The target is an ASCH domain-containing protein from Sphingobacterium.

Target sequence: MSKTQKTPVLIIKEIFFNQILSGEKIEEYRSLSDHYFKMFFDKNKDGEYEFRQPVDKIVLAVGYHKTRKTAVVELKDIYIVEFQHVIPEGFEKGDECFVLELGKVLERNF

Starting nanobody, numbered sequentially along the chain: EVQLVESGGGLVQPGGSLRLSCAASGRTFRIIASAWYRQAPGKGRELVAGILFFSRTDYADSVKGRFTISRDNAKNTLYLQMNSLRPEDTAVYYCAAAHSFREDILASTESSFNYWGQGTLVTVSS

All structures and outcomes here are computed rather than measured, with each effect judged by comparing predicted interfaces.

## Mutant 1: F101K

Changing F to K at position 101, in CDR3, is predicted to be very harmful relative to the starting design. The binder's F101 sits against target F37, F41 and Y49, and its backbone hydrogen-bonds to that of Y49. The mutant has no reliable pose, plausibly because a charged lysine is a poor partner for this aromatic cluster.

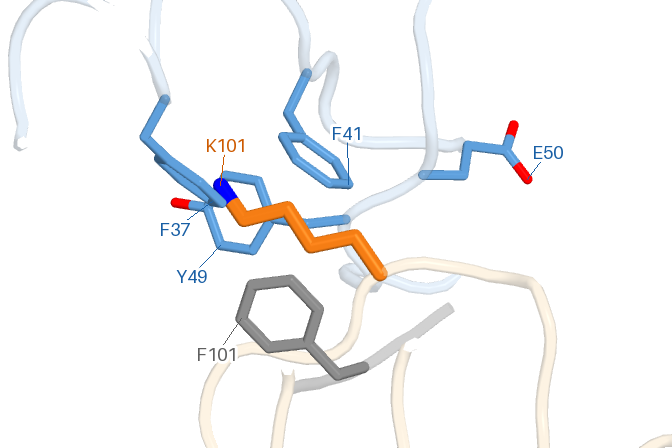
F101K overlaid on the earlier pose, with the old side chain gray, the new one orange and target F37, F41, Y49 and E50 blue. Dashes in these pictures mark polar contacts in a single prediction; a bond that most other predictions lack is treated as absent in the text.

## Mutant 2: F54Y

With F to Y at position 54, in CDR2, the design scores below the start, which remains the running best. The phenylalanine lies against target I80, V81, E82 and E96, with a backbone hydrogen bond to E96. Tyrosine adds only a hydroxyl, so the site may lack room or a partner for it, though the mutant's placement is too uncertain to tell.

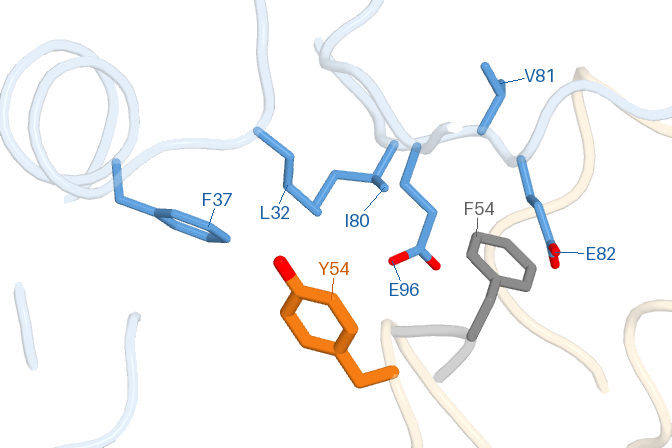
F54Y with target L32, F37, I80, V81, E82 and E96.

## Mutant 3: E103G

The mutation E to G at position 103 is predicted to weaken binding. This CDR3 glutamate rests against target Y49, and the glycine version cannot be placed with confidence. Removing the side chain probably costs that packing and may also loosen the loop.

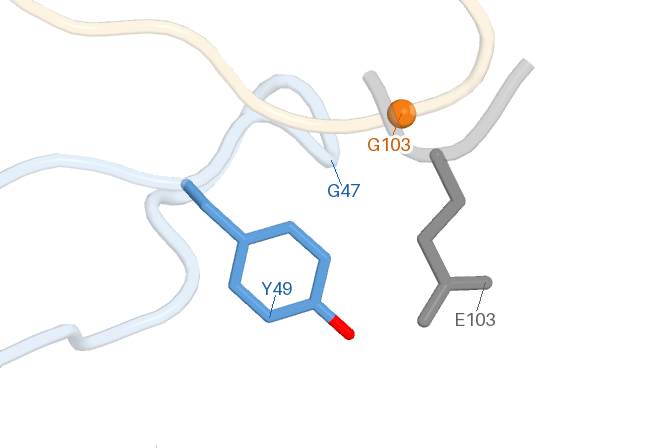
E103G overlaid on the earlier pose, near target G47 and Y49.

## Mutant 4: S100R

Going from S to R at position 100, also in CDR3, is predicted to be harmful. The serine hydrogen-bonds to target E48 and touches E50. Arginine looks like a natural partner for those acids, yet no dependable pose emerges, suggesting that fit matters more here than complementary charge.

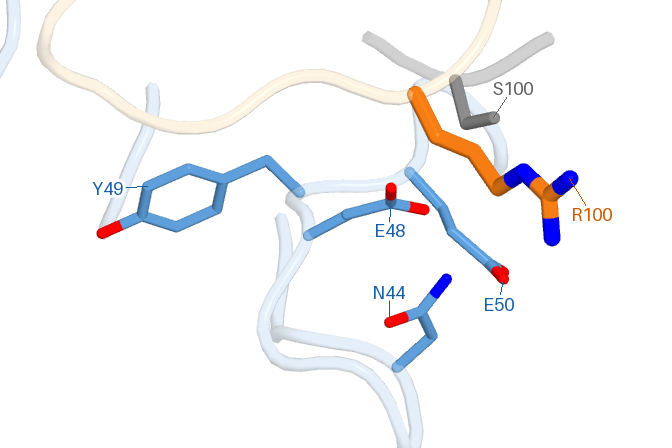
S100R beside target N44, E48, Y49 and E50.

## Mutant 5: S112I

The mutant with S to I at position 112 scores below the running best. This CDR3 serine also hydrogen-bonds to target E48. Isoleucine's own contacts are unresolved, but it has no hydroxyl to offer the carboxylate, which could explain the drop.

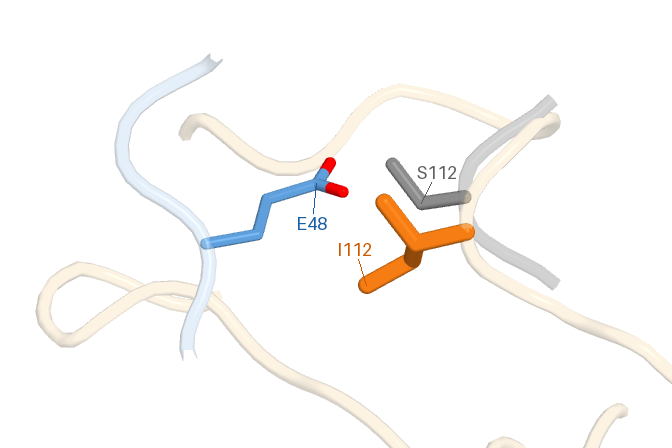
S112I and target E48.

## Mutant 6: E103D

Weaker binding is predicted for E to D at position 103. Aspartate keeps the charge but is one methylene shorter, and the modelled complex becomes uncertain. Taken with the glycine result, this suggests that glutamate's length matters for reaching target Y49.

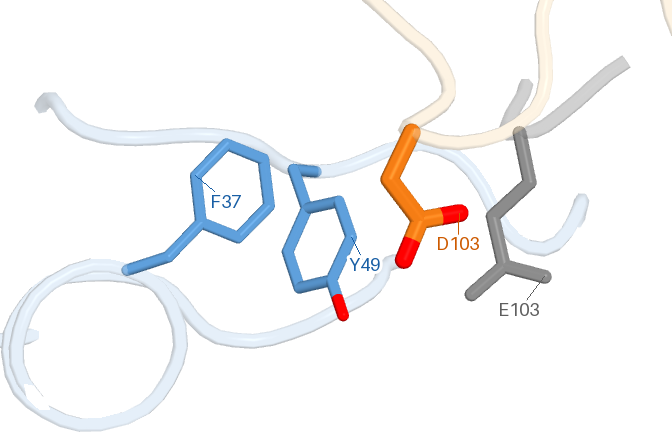
E103D with target F37 and Y49.

## Mutant 7: S100Y

Changing S to Y at position 100 is predicted to be harmful. Tyrosine keeps a hydroxyl but holds it much farther from the backbone than the serine that bonds to target E48. There is no trustworthy pose to inspect, but both tyrosine and arginine may simply be too large here.

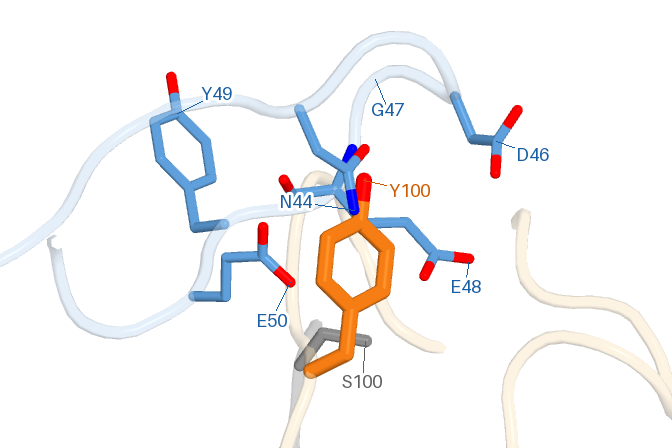
S100Y overlaid on the earlier pose, among target N44, D46, G47, E48, Y49 and E50.

## Mutant 8: F54S

The design carrying F to S at position 54 scores below the running best. Its binding geometry is unclear, but a small polar serine is unlikely to cover target I80 and V81 as the ring does. The backbone could in principle still bond to target E96, so lost packing is the likelier cause.

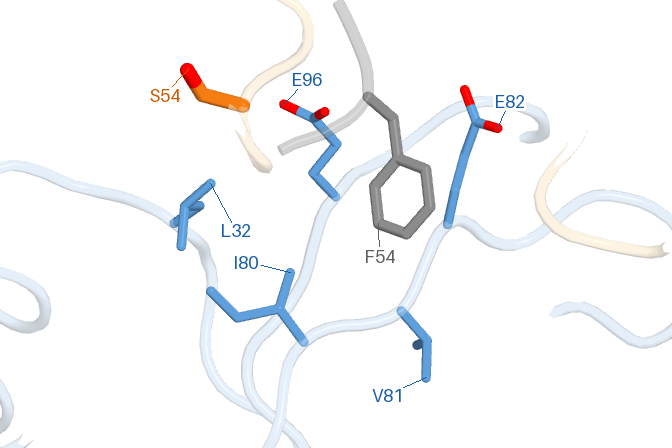
F54S overlaid on the earlier pose, with target L32, I80, V81, E82 and E96.

## Mutant 9: R56F

In CDR2, R to F at position 56 is predicted to weaken binding. The arginine has no consistent partner on the target and the mutant has no settled pose, so contacts do not explain this result.

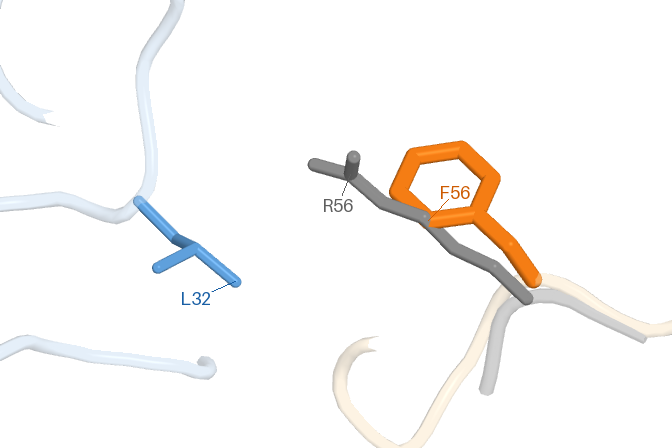
R56F overlaid on the earlier pose, near target L32.

## Mutant 10: F54K

The mutation F to K at position 54 is predicted to be harmful. Lysine might seem suited to target E82 and E96, but it yields no convincing arrangement. Tyrosine, serine and lysine are all more polar than phenylalanine, so the shared lesson appears to be that the patch at target I80 and V81 prefers a nonpolar ring.

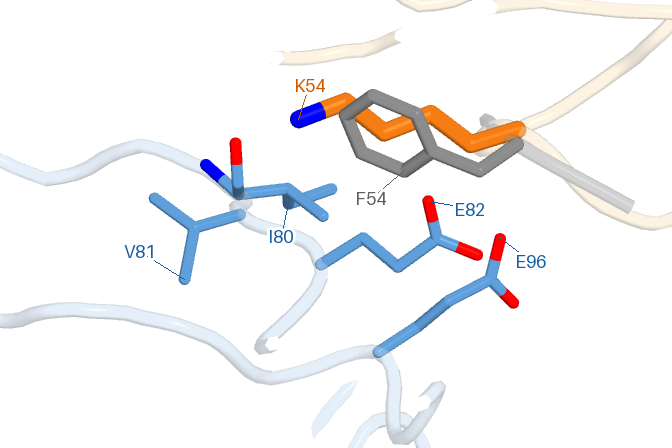
F54K overlaid on the earlier pose, beside target I80, V81, E82 and E96.

## Mutant 11: F53I

With F to I at position 53, in CDR2, the nanobody scores below the running best. The phenylalanine nestles against target L32 and I80, whereas the isoleucine's position is uncertain. Being hydrophobic is apparently not enough, perhaps because a shorter, branched side chain cannot span the same surface.

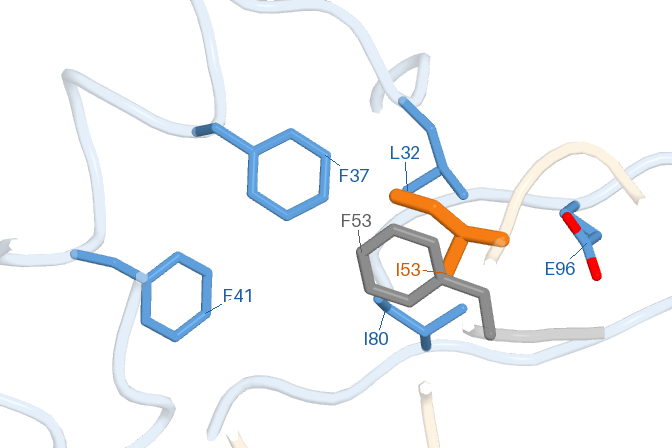
F53I with target L32, F37, F41, I80 and E96.

## Mutant 12: F101H

Changing F to H at position 101 is predicted to weaken binding. Histidine offers target F37, F41 and Y49 a smaller, more polar ring, and no firm pose results. The penalty is milder than with lysine, which fits a site that favors a flat hydrophobic face.

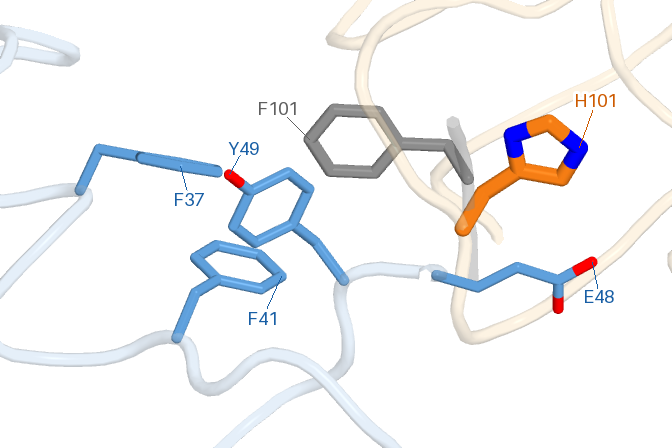
F101H overlaid on the earlier pose, with target F37, F41, E48 and Y49.

## Mutant 13: F29R

In CDR1, F to R at position 29 is predicted to strengthen binding greatly, and this mutant becomes the running best. The phenylalanine touches only target Y79. Arginine keeps that packing and adds salt bridges to target D77 and E101. The gain probably comes from matching both features of the site, with a long side chain to lie along the ring and a positive tip for the acids.

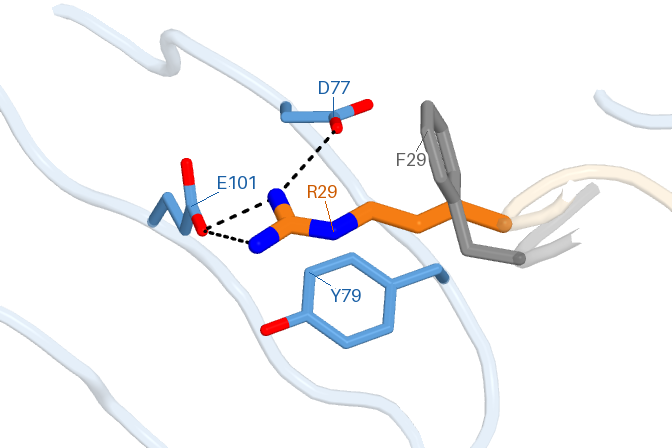
F29R with target D77, Y79 and E101.

## Mutant 14: I32L

Added on top of R29, I to L at position 32 is predicted to be helpful and is carried forward too. In the previous running best, this CDR1 isoleucine contacts target F41, while leucine reaches both F41 and F51. Moving the branch point outward may improve the fit against these rings. That reading is tentative, since isoleucine also reaches target F51 in the starting design.

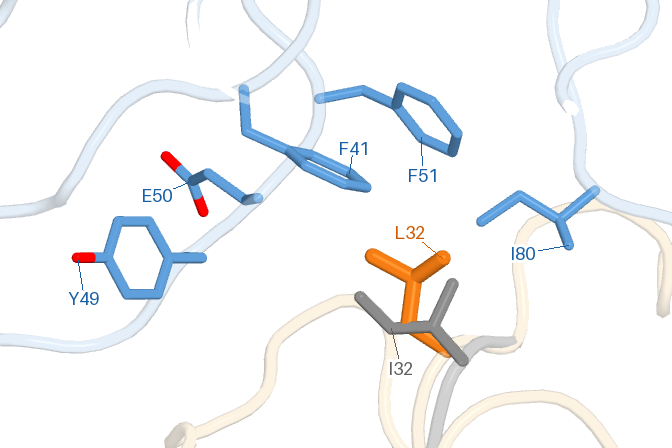
I32L among target F41, Y49, E50, F51 and I80.

## Mutant 15: H99Y

The mutation H to Y at position 99, in CDR3, is predicted to be harmless but no real help, so it is not kept. Either ring only grazes target Y49 and E50, which probably leaves little to gain or lose.

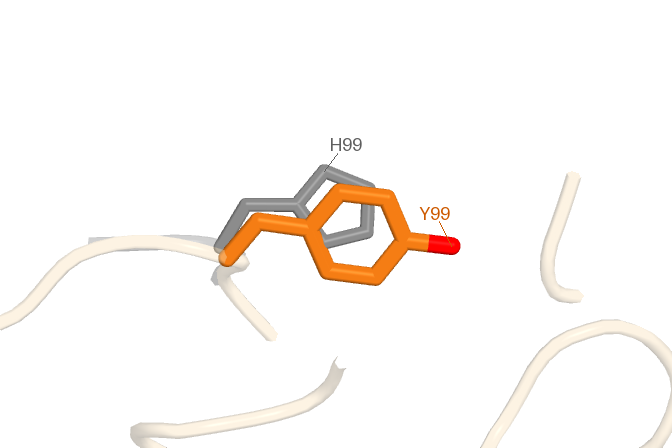
H99Y, with no target residue close enough to draw.

## Mutant 16: L52I

With L to I at position 52, in CDR2, the design scores about level with the running best, and leucine stays. Both side chains make only marginal contact with target E96. The neighboring binder residue F53 picks up packing against target F41, but this brings no evident benefit.

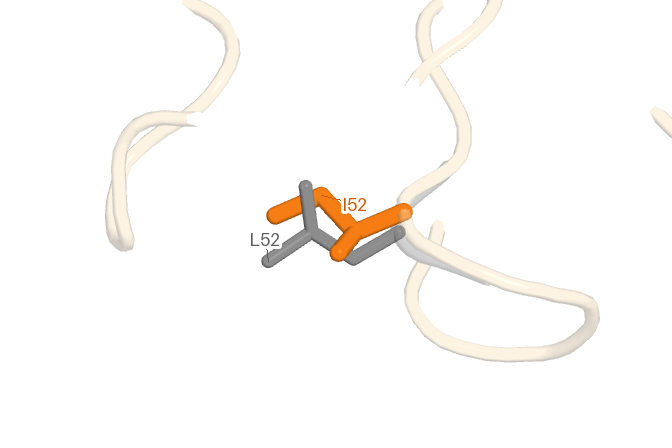
L52I, with no target residue within drawing range.

## Mutant 17: S34M

Changing S to M at position 34, in CDR1, leaves predicted binding about the same, and the running best is unchanged. Neither residue engages the target consistently, which is presumably why the extra bulk is tolerated.

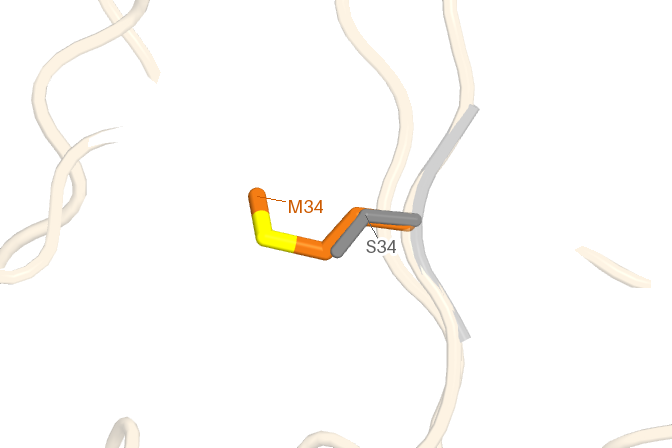
S34M, with no target residue near enough to show.

## The overall best and what the target favors

The best design is mutant 14, which combines F to R at position 29 with I to L at position 32. It scores far above the start, and its interface is predicted with confidence.

Final sequence: EVQLVESGGGLVQPGGSLRLSCAASGRTRRILASAWYRQAPGKGRELVAGILFFSRTDYADSVKGRFTISRDNAKNTLYLQMNSLRPEDTAVYYCAAAHSFREDILASTESSFNYWGQGTLVTVSS

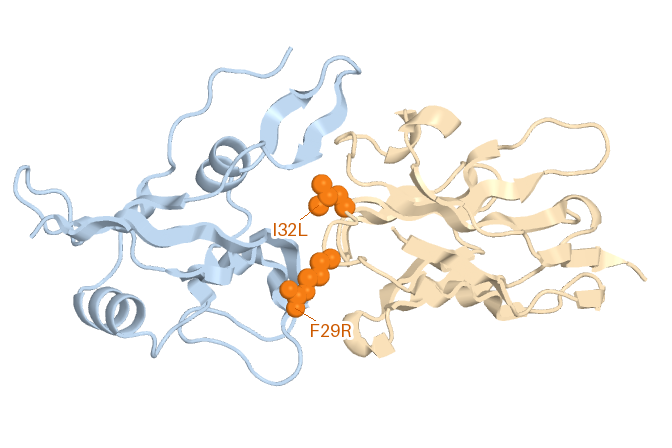
The whole final complex, with the target pale blue, the binder pale orange and the changed binder side chains R29 and L32 as orange spheres.

The predictions favor a hydrophobic center built from all three CDRs. The binder's F101 meets target F37, F41 and Y49, and the binder's L32 meets target F41 and F51. In CDR2, F53 covers target L32 and I80, while F54 covers target I80 through E82. Phenylalanine outscores every replacement tried at binder positions 53, 54 and 101, and leucine is preferred to isoleucine at 32.

Around that center, they favor well-placed polar groups. Arginine at binder position 29 pairs with target D77 and E101 while resting on Y79. The binder's R30 and R102 form salt bridges to target D77 and E48 respectively, and its S55 hydrogen-bonds to target E96, though these three are untested by mutation. Small serines at binder positions 100 and 112 suit target E48, and glutamate at 103 supplies the reach to target Y49.

The predictions argue against making the binder's contacting phenylalanines smaller or more polar, putting bulk at 100 or 112, shortening E103, or exchanging R56 for phenylalanine. The mutations tried at 34, 52 and 99 make little difference. A nearby acid is not reason enough to add positive charge: that is predicted to help at binder position 29, where the existing packing survives, and to harm at 54 and 100.